Target, a cysteine-rich VLP domain-containing protein from Oscillospiraceae (possibly one domain of it): MEFTEYIKIKQRMVKYNLKMRACMEDCGECAFHTQNNGLKCHCSDVELIDPELAENIVRQWAKEHPAKTYAQDFLSKFPKAPKDNYGTPAACRKTIYGGSCIDNADCEDCWNEPMEEDPAHE

Starting binder, a 122-residue nanobody: DVQLVESGGGLVQPGGSLRLSCAASGRISSISLMGWFRQAPGKEREFIGAIFWENGGAYYALSEKGRFTISRDNSKNTLYLQMNSLRPEDTAVYYCAARNGVIFGFDKMKYWGQGTLVTVSS

Computed backbone of the complex, before any changes:
């Protein structure tokens, strides 16, 4: 796992807030918390004590909590937006969000690409 | 609706070795973690180690260094605990446990086996 990818997933997992410089997730539900990590160490020590455990925690969490797709974000904001016969938004993803689709994907696959997520700033 | 069955416990002399097995059956496709716990007479259950089922990555409690090895046979849905250089203080009931997700606390495991007794005595 790339280091940047690891950090971005971990930031999403703990709901890290850049402005508050703190995790906003409930520690009792955090896999890194002392009572939950299996090592009984402080959550800040897991990566230094067992970096492979830390990577596997984040990787498994990401598998269980996939990033929001462009379609999910768009339809959450515009639930009555027109859709095609497969439930795909009729609008063009590239027109709404910009950028390019991976491998010249069709509209359905382009809408189902994962969004990049930034940590909360408030 | 996951069933776990431990086997391989018994009487062994100090310095001996023993291999425990845990066969999983039922709706096991949702299981992400399997692990071993033990409970000595008059003591609380303690975590030994666990394995991430998808990739076979094993990790151990910091107190369990060098004598125990966790492995799996993915084709048989079976978890193993290899115990070497056994001591009288390793006498305990050994439990297999499983869950979905990445939290390893004793009170957080969802499925438990009935346990297998290991006695280390001359």
């Amino acid at each position: 796992m790339e280091f940047t990818e690891y950090i971005k997933i971990k930031q999403r997992m703990v709901k890290y807030n850049l402005k508050m410089r703190a995790c906003m997730e409930d520690c009792g539900e955090c896999a890194f918390h002392t009572q939950n990590n299996g090592l009984k160490c402080h959550c800040s020590d897991v990566e230094l004590i067992d970096p492979e455990l830390a990577e596997n925690i984040v990787r498994q969490w990401a598998k269980e909590h996939p990033a929001k797709t462009y379609a999910q974000d768009f339809l959450s904001k515009f639930p009555k937006a027109p859709k095609d016969n497969y439930g795909t938004p009729a609008a063009c993803r590239k027109t709404i969000y910009g950028g390019s689709c991976i491998d010249n994907a069709d509209c359905e696959d382009c809408w189902n690409e994962p969004m990049e997520e930034d940590p909360a700033h408030e | 609706d996951v069933q776990l069955v431990e086997s391989g416990g018994g009487l062994v002399q100090p310095g001996g070795s023993l291999r425990l097995s845990c066969a999983a059956s039922g709706r096991i496709s949702s299981i992400s973690l399997m692990g071993w716990f033990r409970q000595a007479p008059g003591k609380e259950r303690e975590f030994i180690g666990a394995i991430f089922w998808e990739n076979g990555g094993a990790y151990y409690a910091l107190s369990e260094k060098g004598r125990f090895t966790i492995s799996r046979d993915n084709s048989k849905n079976t978890l193993y605990l290899q115990m070497n250089s056994l001591r009288p203080e390793d006498t305990a009931v050994y439990y297999c446990a499983a869950r979905n997700g990445v939290i390893f606390g004793f009170d957080k495991m969802k499925y438990w086996g009935q346990g297998t007794l290991v006695t280390v005595s001359s």

The site comprised a helical stretch of the target from Ile49 to Glu64, plus Glu29 and the loop residues following it. The binder's CDR2 laid Phe52 across target Leu53, Asn56, Ile57 and Gln60, while CDR3 reached target Ala31 and Asn36. Numbering is sequential along each chain and follows no antibody scheme. All structures and outcomes were computed, and none was confirmed experimentally. Each step was built on, and compared with, the best design so far, called the reference.

## Step 1: Tyr59 to Ala, Gly105 to Arg

In simulations, the variant with Tyr59 to Ala and Gly105 to Arg was predicted to bind about as favorably as the start, which remained the reference. In CDR2, Ala59 still touched target Leu53. In CDR3, Arg105 leaned on target Gln35 and hydrogen-bonded to Asn36, both of which glycine had only grazed. The mutations may have been neutral or offset each other.

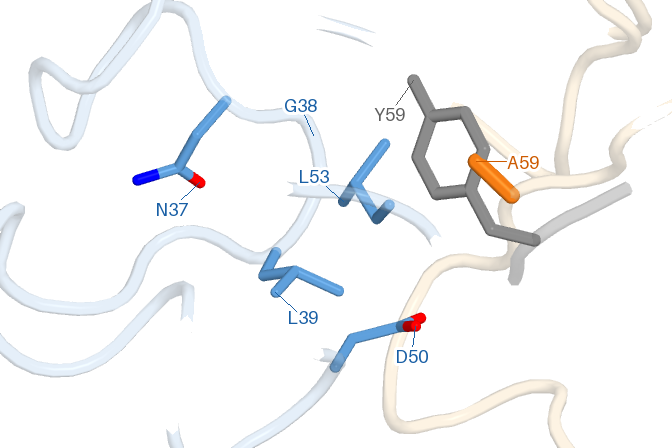
Tyr59 to Ala near target Asp50 and Leu53, with the old side chain gray, the new one orange and target residues blue. In every panel, a dashed line is a polar contact in that particular model; the discussion ignores those that don't recur across predictions.

## Step 2: Ser32 to Ala

The model suggested that Ser32 to Ala enhanced recognition of the target, making this the new reference. This CDR1 position rested against target Gln60 before and after, while binder Val102 gained contact with target Trp61 and a backbone hydrogen bond to Glu64. Removing the hydroxyl perhaps let the loops settle closer to the helix.

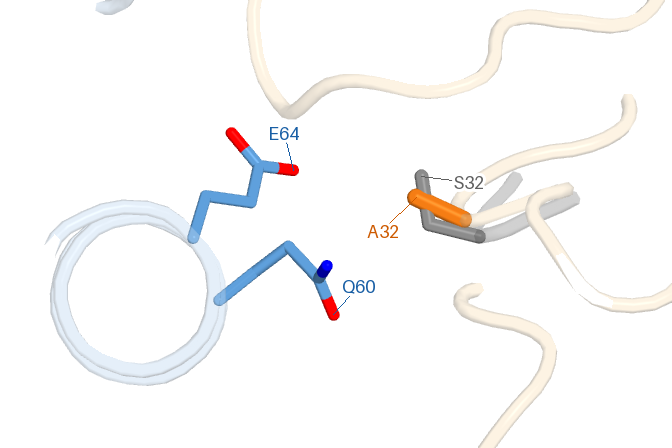
Ser32 to Ala beside target Gln60 and Glu64.

## Step 3: Ala32 to Leu, Phe52 to Tyr

Following Ala32 to Leu and Phe52 to Tyr, predicted binding was far worse, and both were dropped. The original residues had both touched target Gln60, so extra bulk may have crowded the helix, but the variant could not be placed reliably enough to tell.

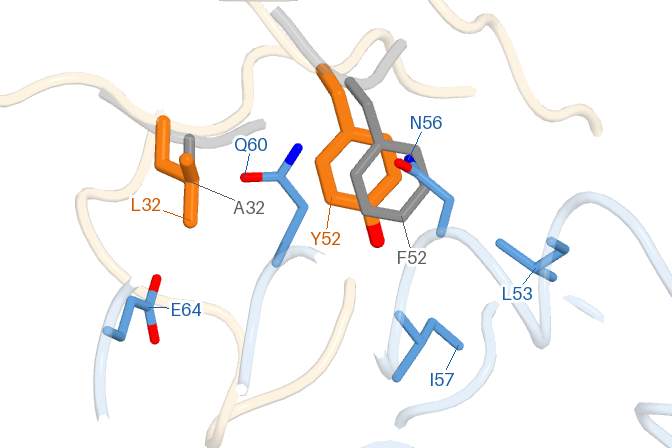
Phe52 to Tyr and Ala32 to Leu, with target Leu53, Asn56, Ile57 and Gln60.

## Step 4: Ala32 to Arg, Asn100 to His

Once Ala32 to Arg and Asn100 to His were introduced, the nanobody became a far weaker binder in the model, and the reference stood. Ala32 had sat against target Gln60, whereas Asn100 in CDR3 only brushed target Glu64. Arginine may have been too large, though no trustworthy complex emerged to show it.

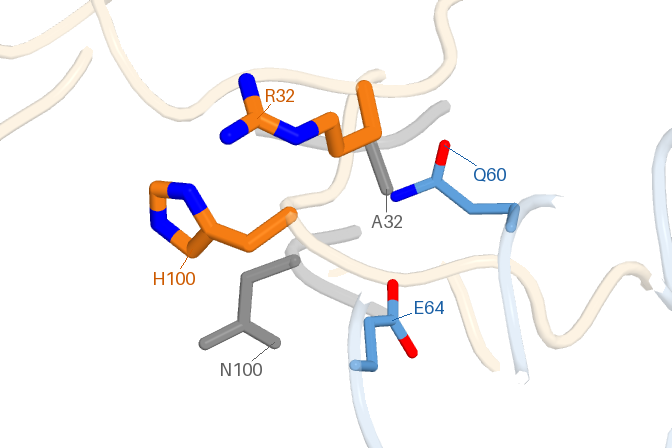
Ala32 to Arg and Asn100 to His, with target Gln60 and Glu64.

## Step 5: Asn100 to His, Phe104 to Tyr

The sequence containing Asn100 to His and Phe104 to Tyr bound with roughly unchanged predicted tightness and was not kept. His100 stayed at the fringe of target Glu64. In CDR3, Phe104 had skimmed target Asn36, whereas Tyr104 lay against Glu29 and hydrogen-bonded to it. Tolerance of His100 here pointed to Arg32 as the likelier problem in step 4.

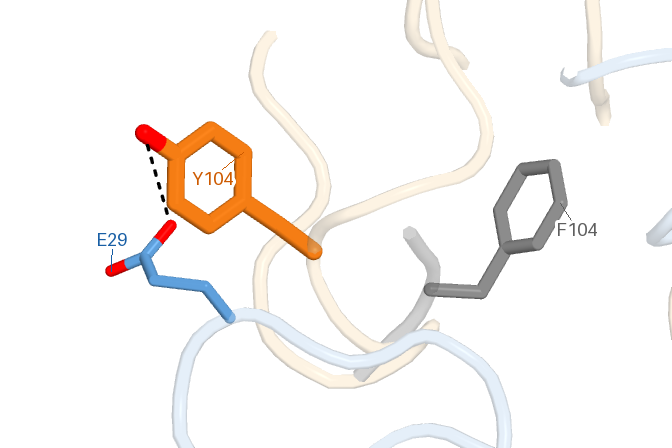
Phe104 to Tyr near target Glu29, with the old binder laid onto the new pose.

## Step 6: Ile103 to Leu

With Ile103 to Leu, the modelled binder held the target about as firmly, so the reference was unchanged. This CDR3 residue went from touching target Glu29 and Asn36 to touching Glu29, Cys30 and Ala31, apparently an even trade between similar hydrophobic side chains.

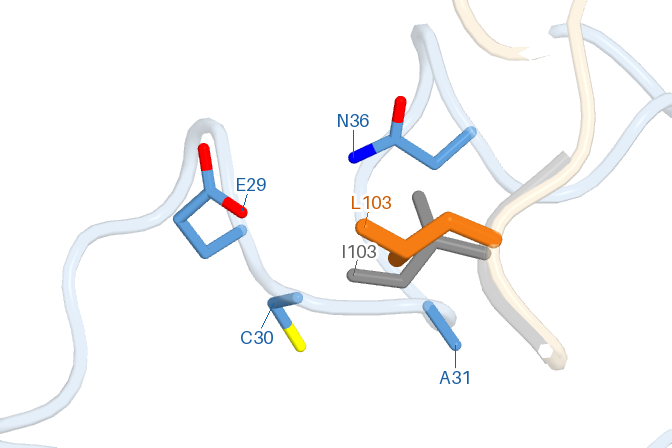
Ile103 to Leu among target Glu29, Cys30, Ala31 and Asn36.

## Step 7: Lys108 to Thr

In simulations, the Lys108 to Thr variant was predicted to bind about as favorably as the reference and was set aside. The CDR3 lysine had hydrogen-bonded to the backbone of target Gly28, while threonine made no lasting contact. That bond presumably contributed little.

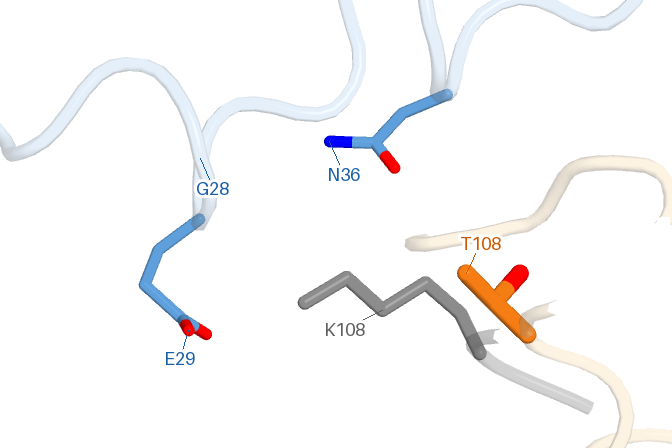
Lys108 to Thr near target Gly28, Glu29 and Asn36.

## Step 8: Asn100 to Arg, Phe104 to Asn

The model suggested that Asn100 to Arg with Phe104 to Asn left recognition essentially unaffected, and neither was retained. Arg100 still only grazed target Glu64, and Asn104 exchanged a faint contact with target Asn36 for a hydrogen bond to Glu29. An aromatic ring seemed dispensable here.

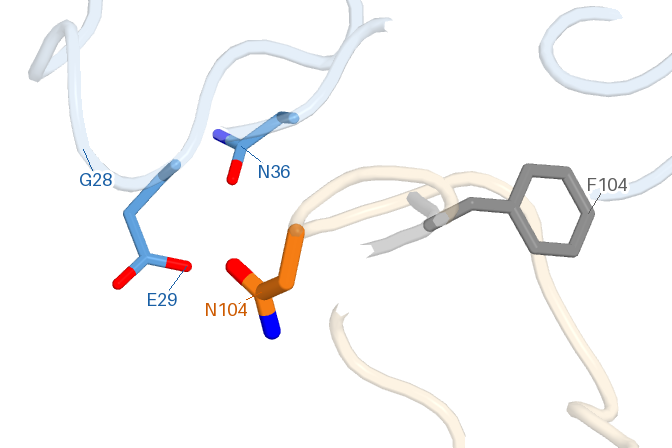
Phe104 to Asn near target Glu29 and Asn36, with the old binder laid onto the new pose.

## Step 9: Leu33 to Gln, Lys110 to Asp

Following Leu33 to Gln and Lys110 to Asp, the target was predicted to be bound better, and both mutations entered the reference. Neither position 33 in CDR1 nor 110 in CDR3 touched the target consistently, before or after, so the contacts did not explain the gain.

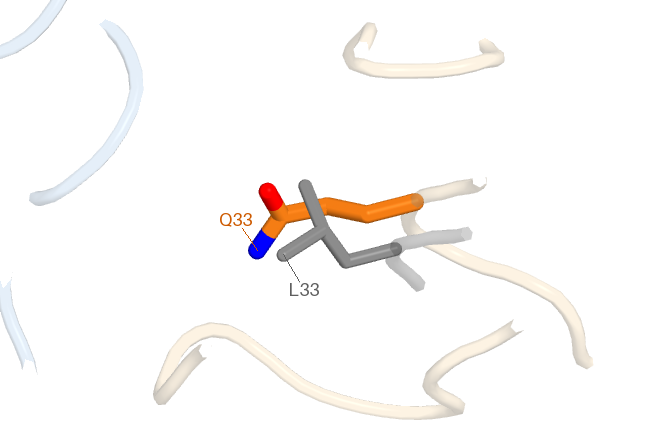
Leu33 to Gln, with no target residue close enough to be drawn.

## Step 10: Asn55 to Glu, Tyr59 to Leu

Once Asn55 to Glu and Tyr59 to Leu were introduced in CDR2, computed binding became far weaker, and both were discarded. Asn55 had hydrogen-bonded to target Asn56, and Tyr59 had rested on target Leu53. A new negative charge near target Glu52 might have been unwelcome, but without a dependable pose that remained a guess.

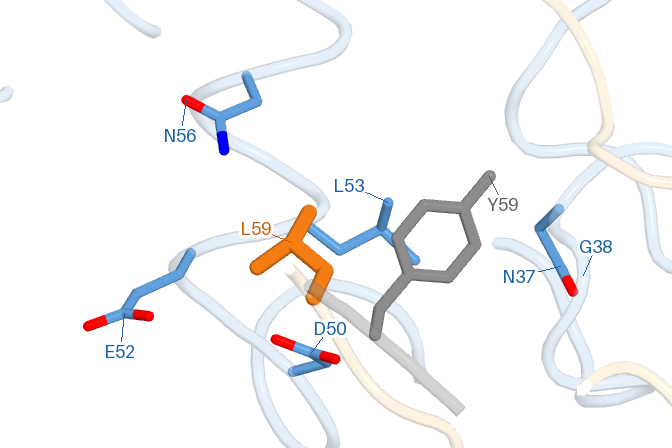
Tyr59 to Leu near target Asp50, Glu52 and Leu53.

## Step 11: Gly57 to Tyr, Ile103 to Leu

The sequence containing Gly57 to Tyr and Ile103 to Leu was predicted to bind more tightly and became the reference. Gly57 in CDR2 had scarcely reached target Asn56. Tyrosine spread across target Glu52, Leu53 and Asn56 and hydrogen-bonded to Asp50, suiting a ring with a polar tip. Leu103 kept isoleucine's contacts with target Ala31 and Asn36. Elsewhere, binder Phe104 met target Gly38, and binder Lys108 hydrogen-bonded to target Asn36. Since Leu103 alone had been neutral earlier, Tyr57 was the likelier contributor.

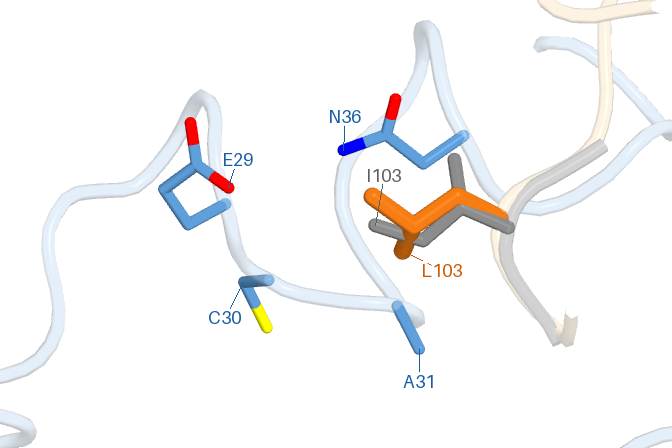
Ile103 to Leu beside target Glu29, Cys30, Ala31 and Asn36.

## Step 12: Ala32 to Glu, Phe52 to Val

With Ala32 to Glu and Phe52 to Val, the modelled binder held the target far less firmly, and the pair was rejected. Where alanine had met target Gln60, Glu32 brought a like charge near Glu64. Val52 reached only target Asn56, giving up Leu53, Ile57 and Gln60. Repulsion and lost hydrophobic cover could both have mattered.

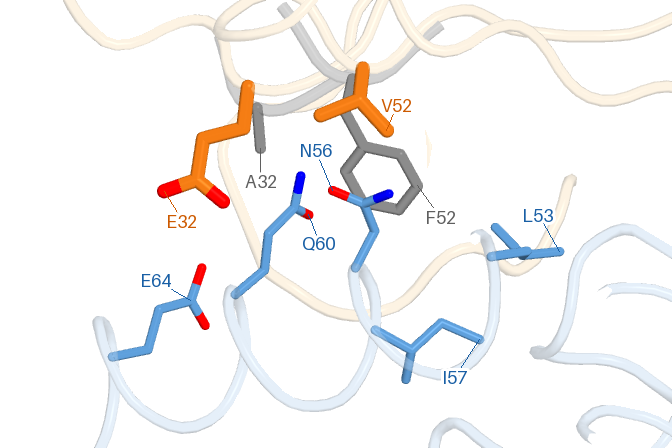
Phe52 to Val and Ala32 to Glu, with target Leu53, Asn56, Ile57, Gln60 and Glu64.

## Step 13: Ala32 to Gly, Tyr57 to Leu

In simulations, the variant with Ala32 to Gly and Tyr57 to Leu was predicted to bind less favorably, so the reference stayed. Gly32 lost touch with target Gln60, and Leu57 kept target Glu52 and Asn56 but lost Leu53 and the Asp50 hydrogen bond. The binder also shifted, taking its Phe52 and Val102 off target Ile57. Either mutation might have unseated it.

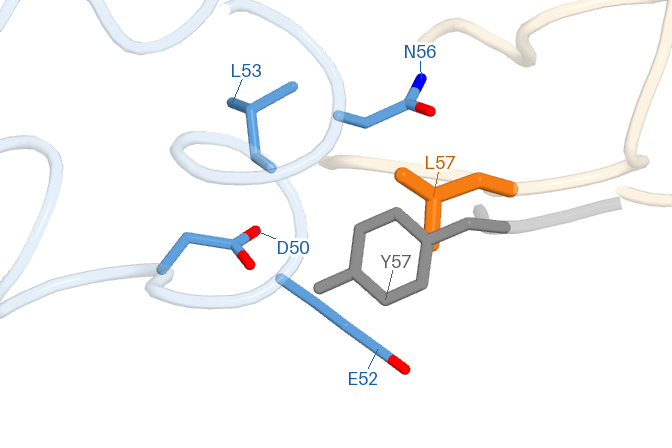
Tyr57 to Leu against target Asp50, Glu52, Leu53 and Asn56.

## Step 14: Gly101 to Phe, Gly105 to Ala

The model suggested that Gly101 to Phe with Gly105 to Ala hindered recognition, and neither was kept. These CDR3 glycines had lightly touched target Glu64 and Gln35, respectively. Phe101 now pressed on target Glu64 and Ala105 made a backbone hydrogen bond to target Asn36, but binder Leu103 lost Asn36, and Phe104 lost both its backbone bond to that residue and its contact with target Gly38. The loop's shape may have depended on glycine's flexibility.

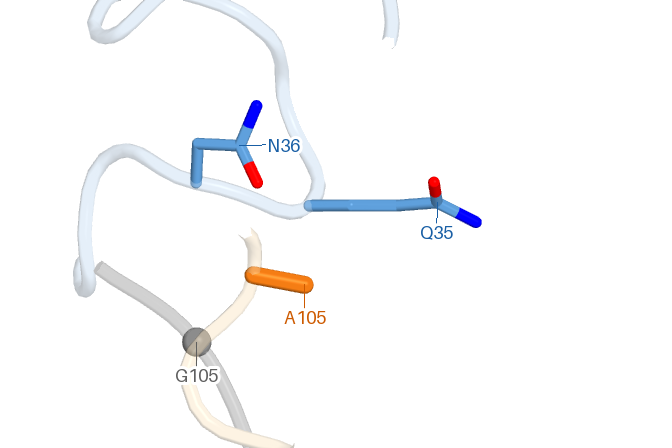
Gly105 to Ala near target Gln35 and Asn36, with the old binder laid onto the new pose.

## Step 15: Phe52 to Ser, Gly101 to Lys

Following Phe52 to Ser and Gly101 to Lys, predicted binding was far worse, and the reference held. No credible bound arrangement emerged. Gly101 had hardly met target Glu64, whereas Phe52 had covered target Leu53 and Ile57, which a small, polar serine probably could not do. The lysine's share remained unknown.

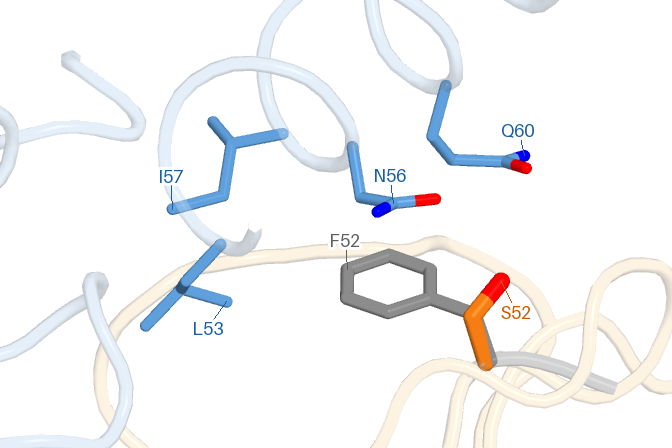
Phe52 to Ser near target Leu53, Asn56, Ile57 and Gln60, with the variant laid onto the earlier design's pose.

## Step 16: Asn55 to Thr, Val102 to Pro

Once Asn55 to Thr and Val102 to Pro were introduced, the nanobody became a weaker predicted binder, and both were dropped. Thr55 preserved the hydrogen bond to target Asn56. Pro102 kept most of valine's contacts but lost target Glu64, including the backbone hydrogen bond, plausibly because proline has no amide hydrogen. Binder Phe104 and Lys108 also let go of target Gly38 and Asn36, respectively.

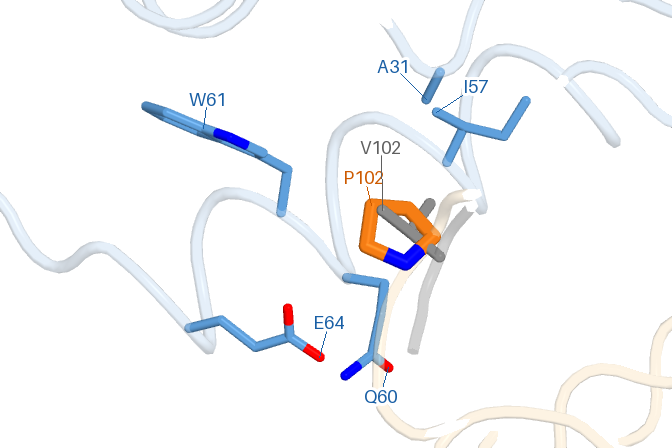
Val102 to Pro among target Ala31, Ile57, Gln60, Trp61 and Glu64.

## What the predictions favored

The step 11 design ranked highest, carrying Ser32 to Ala, Leu33 to Gln, Gly57 to Tyr, Ile103 to Leu and Lys110 to Asp. Its predicted binding was far better than the start's, with moderate confidence in the interface.

Its sequence: DVQLVESGGGLVQPGGSLRLSCAASGRISSIAQMGWFRQAPGKEREFIGAIFWENGYAYYALSEKGRFTISRDNSKNTLYLQMNSLRPEDTAVYYCAARNGVLFGFDKMDYWGQGTLVTVSS

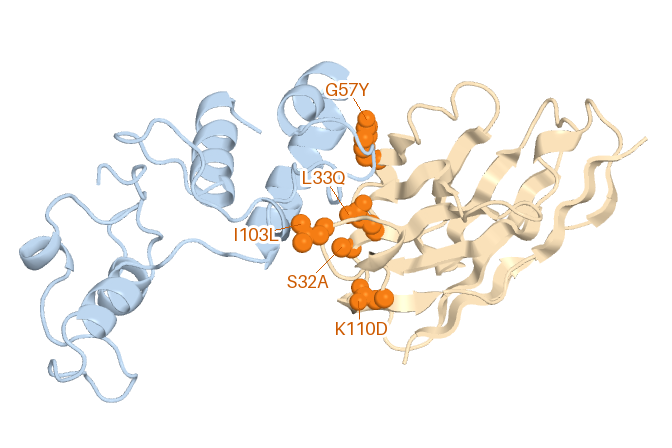
The whole final complex, target pale blue and binder pale orange, with side chains that differ from the start as orange spheres.

Along the target's helix, the predictions favored a binder with phenylalanine at 52 over target Leu53 and Ile57, tyrosine at 57 reaching target Asp50, and a small alanine at 32 against target Gln60. They also favored valine at 102, hydrophobic beside target Ile57 and Trp61, with its backbone free to bond to Glu64. Binder Asn55 and Glu54 supplied polar links to target Asn56 and Lys63. At the target's loop, the binder accepted leucine or isoleucine at 103 and varied side chains at 104 and 108. The binder's Gln33 and Asp110 pair improved predicted binding without steady contact.

The changes to avoid, all inferred from paired mutations, were bulk or charge at 32, replacing Phe52, Tyr57 or Gly101, an acid at 55, and proline at 102.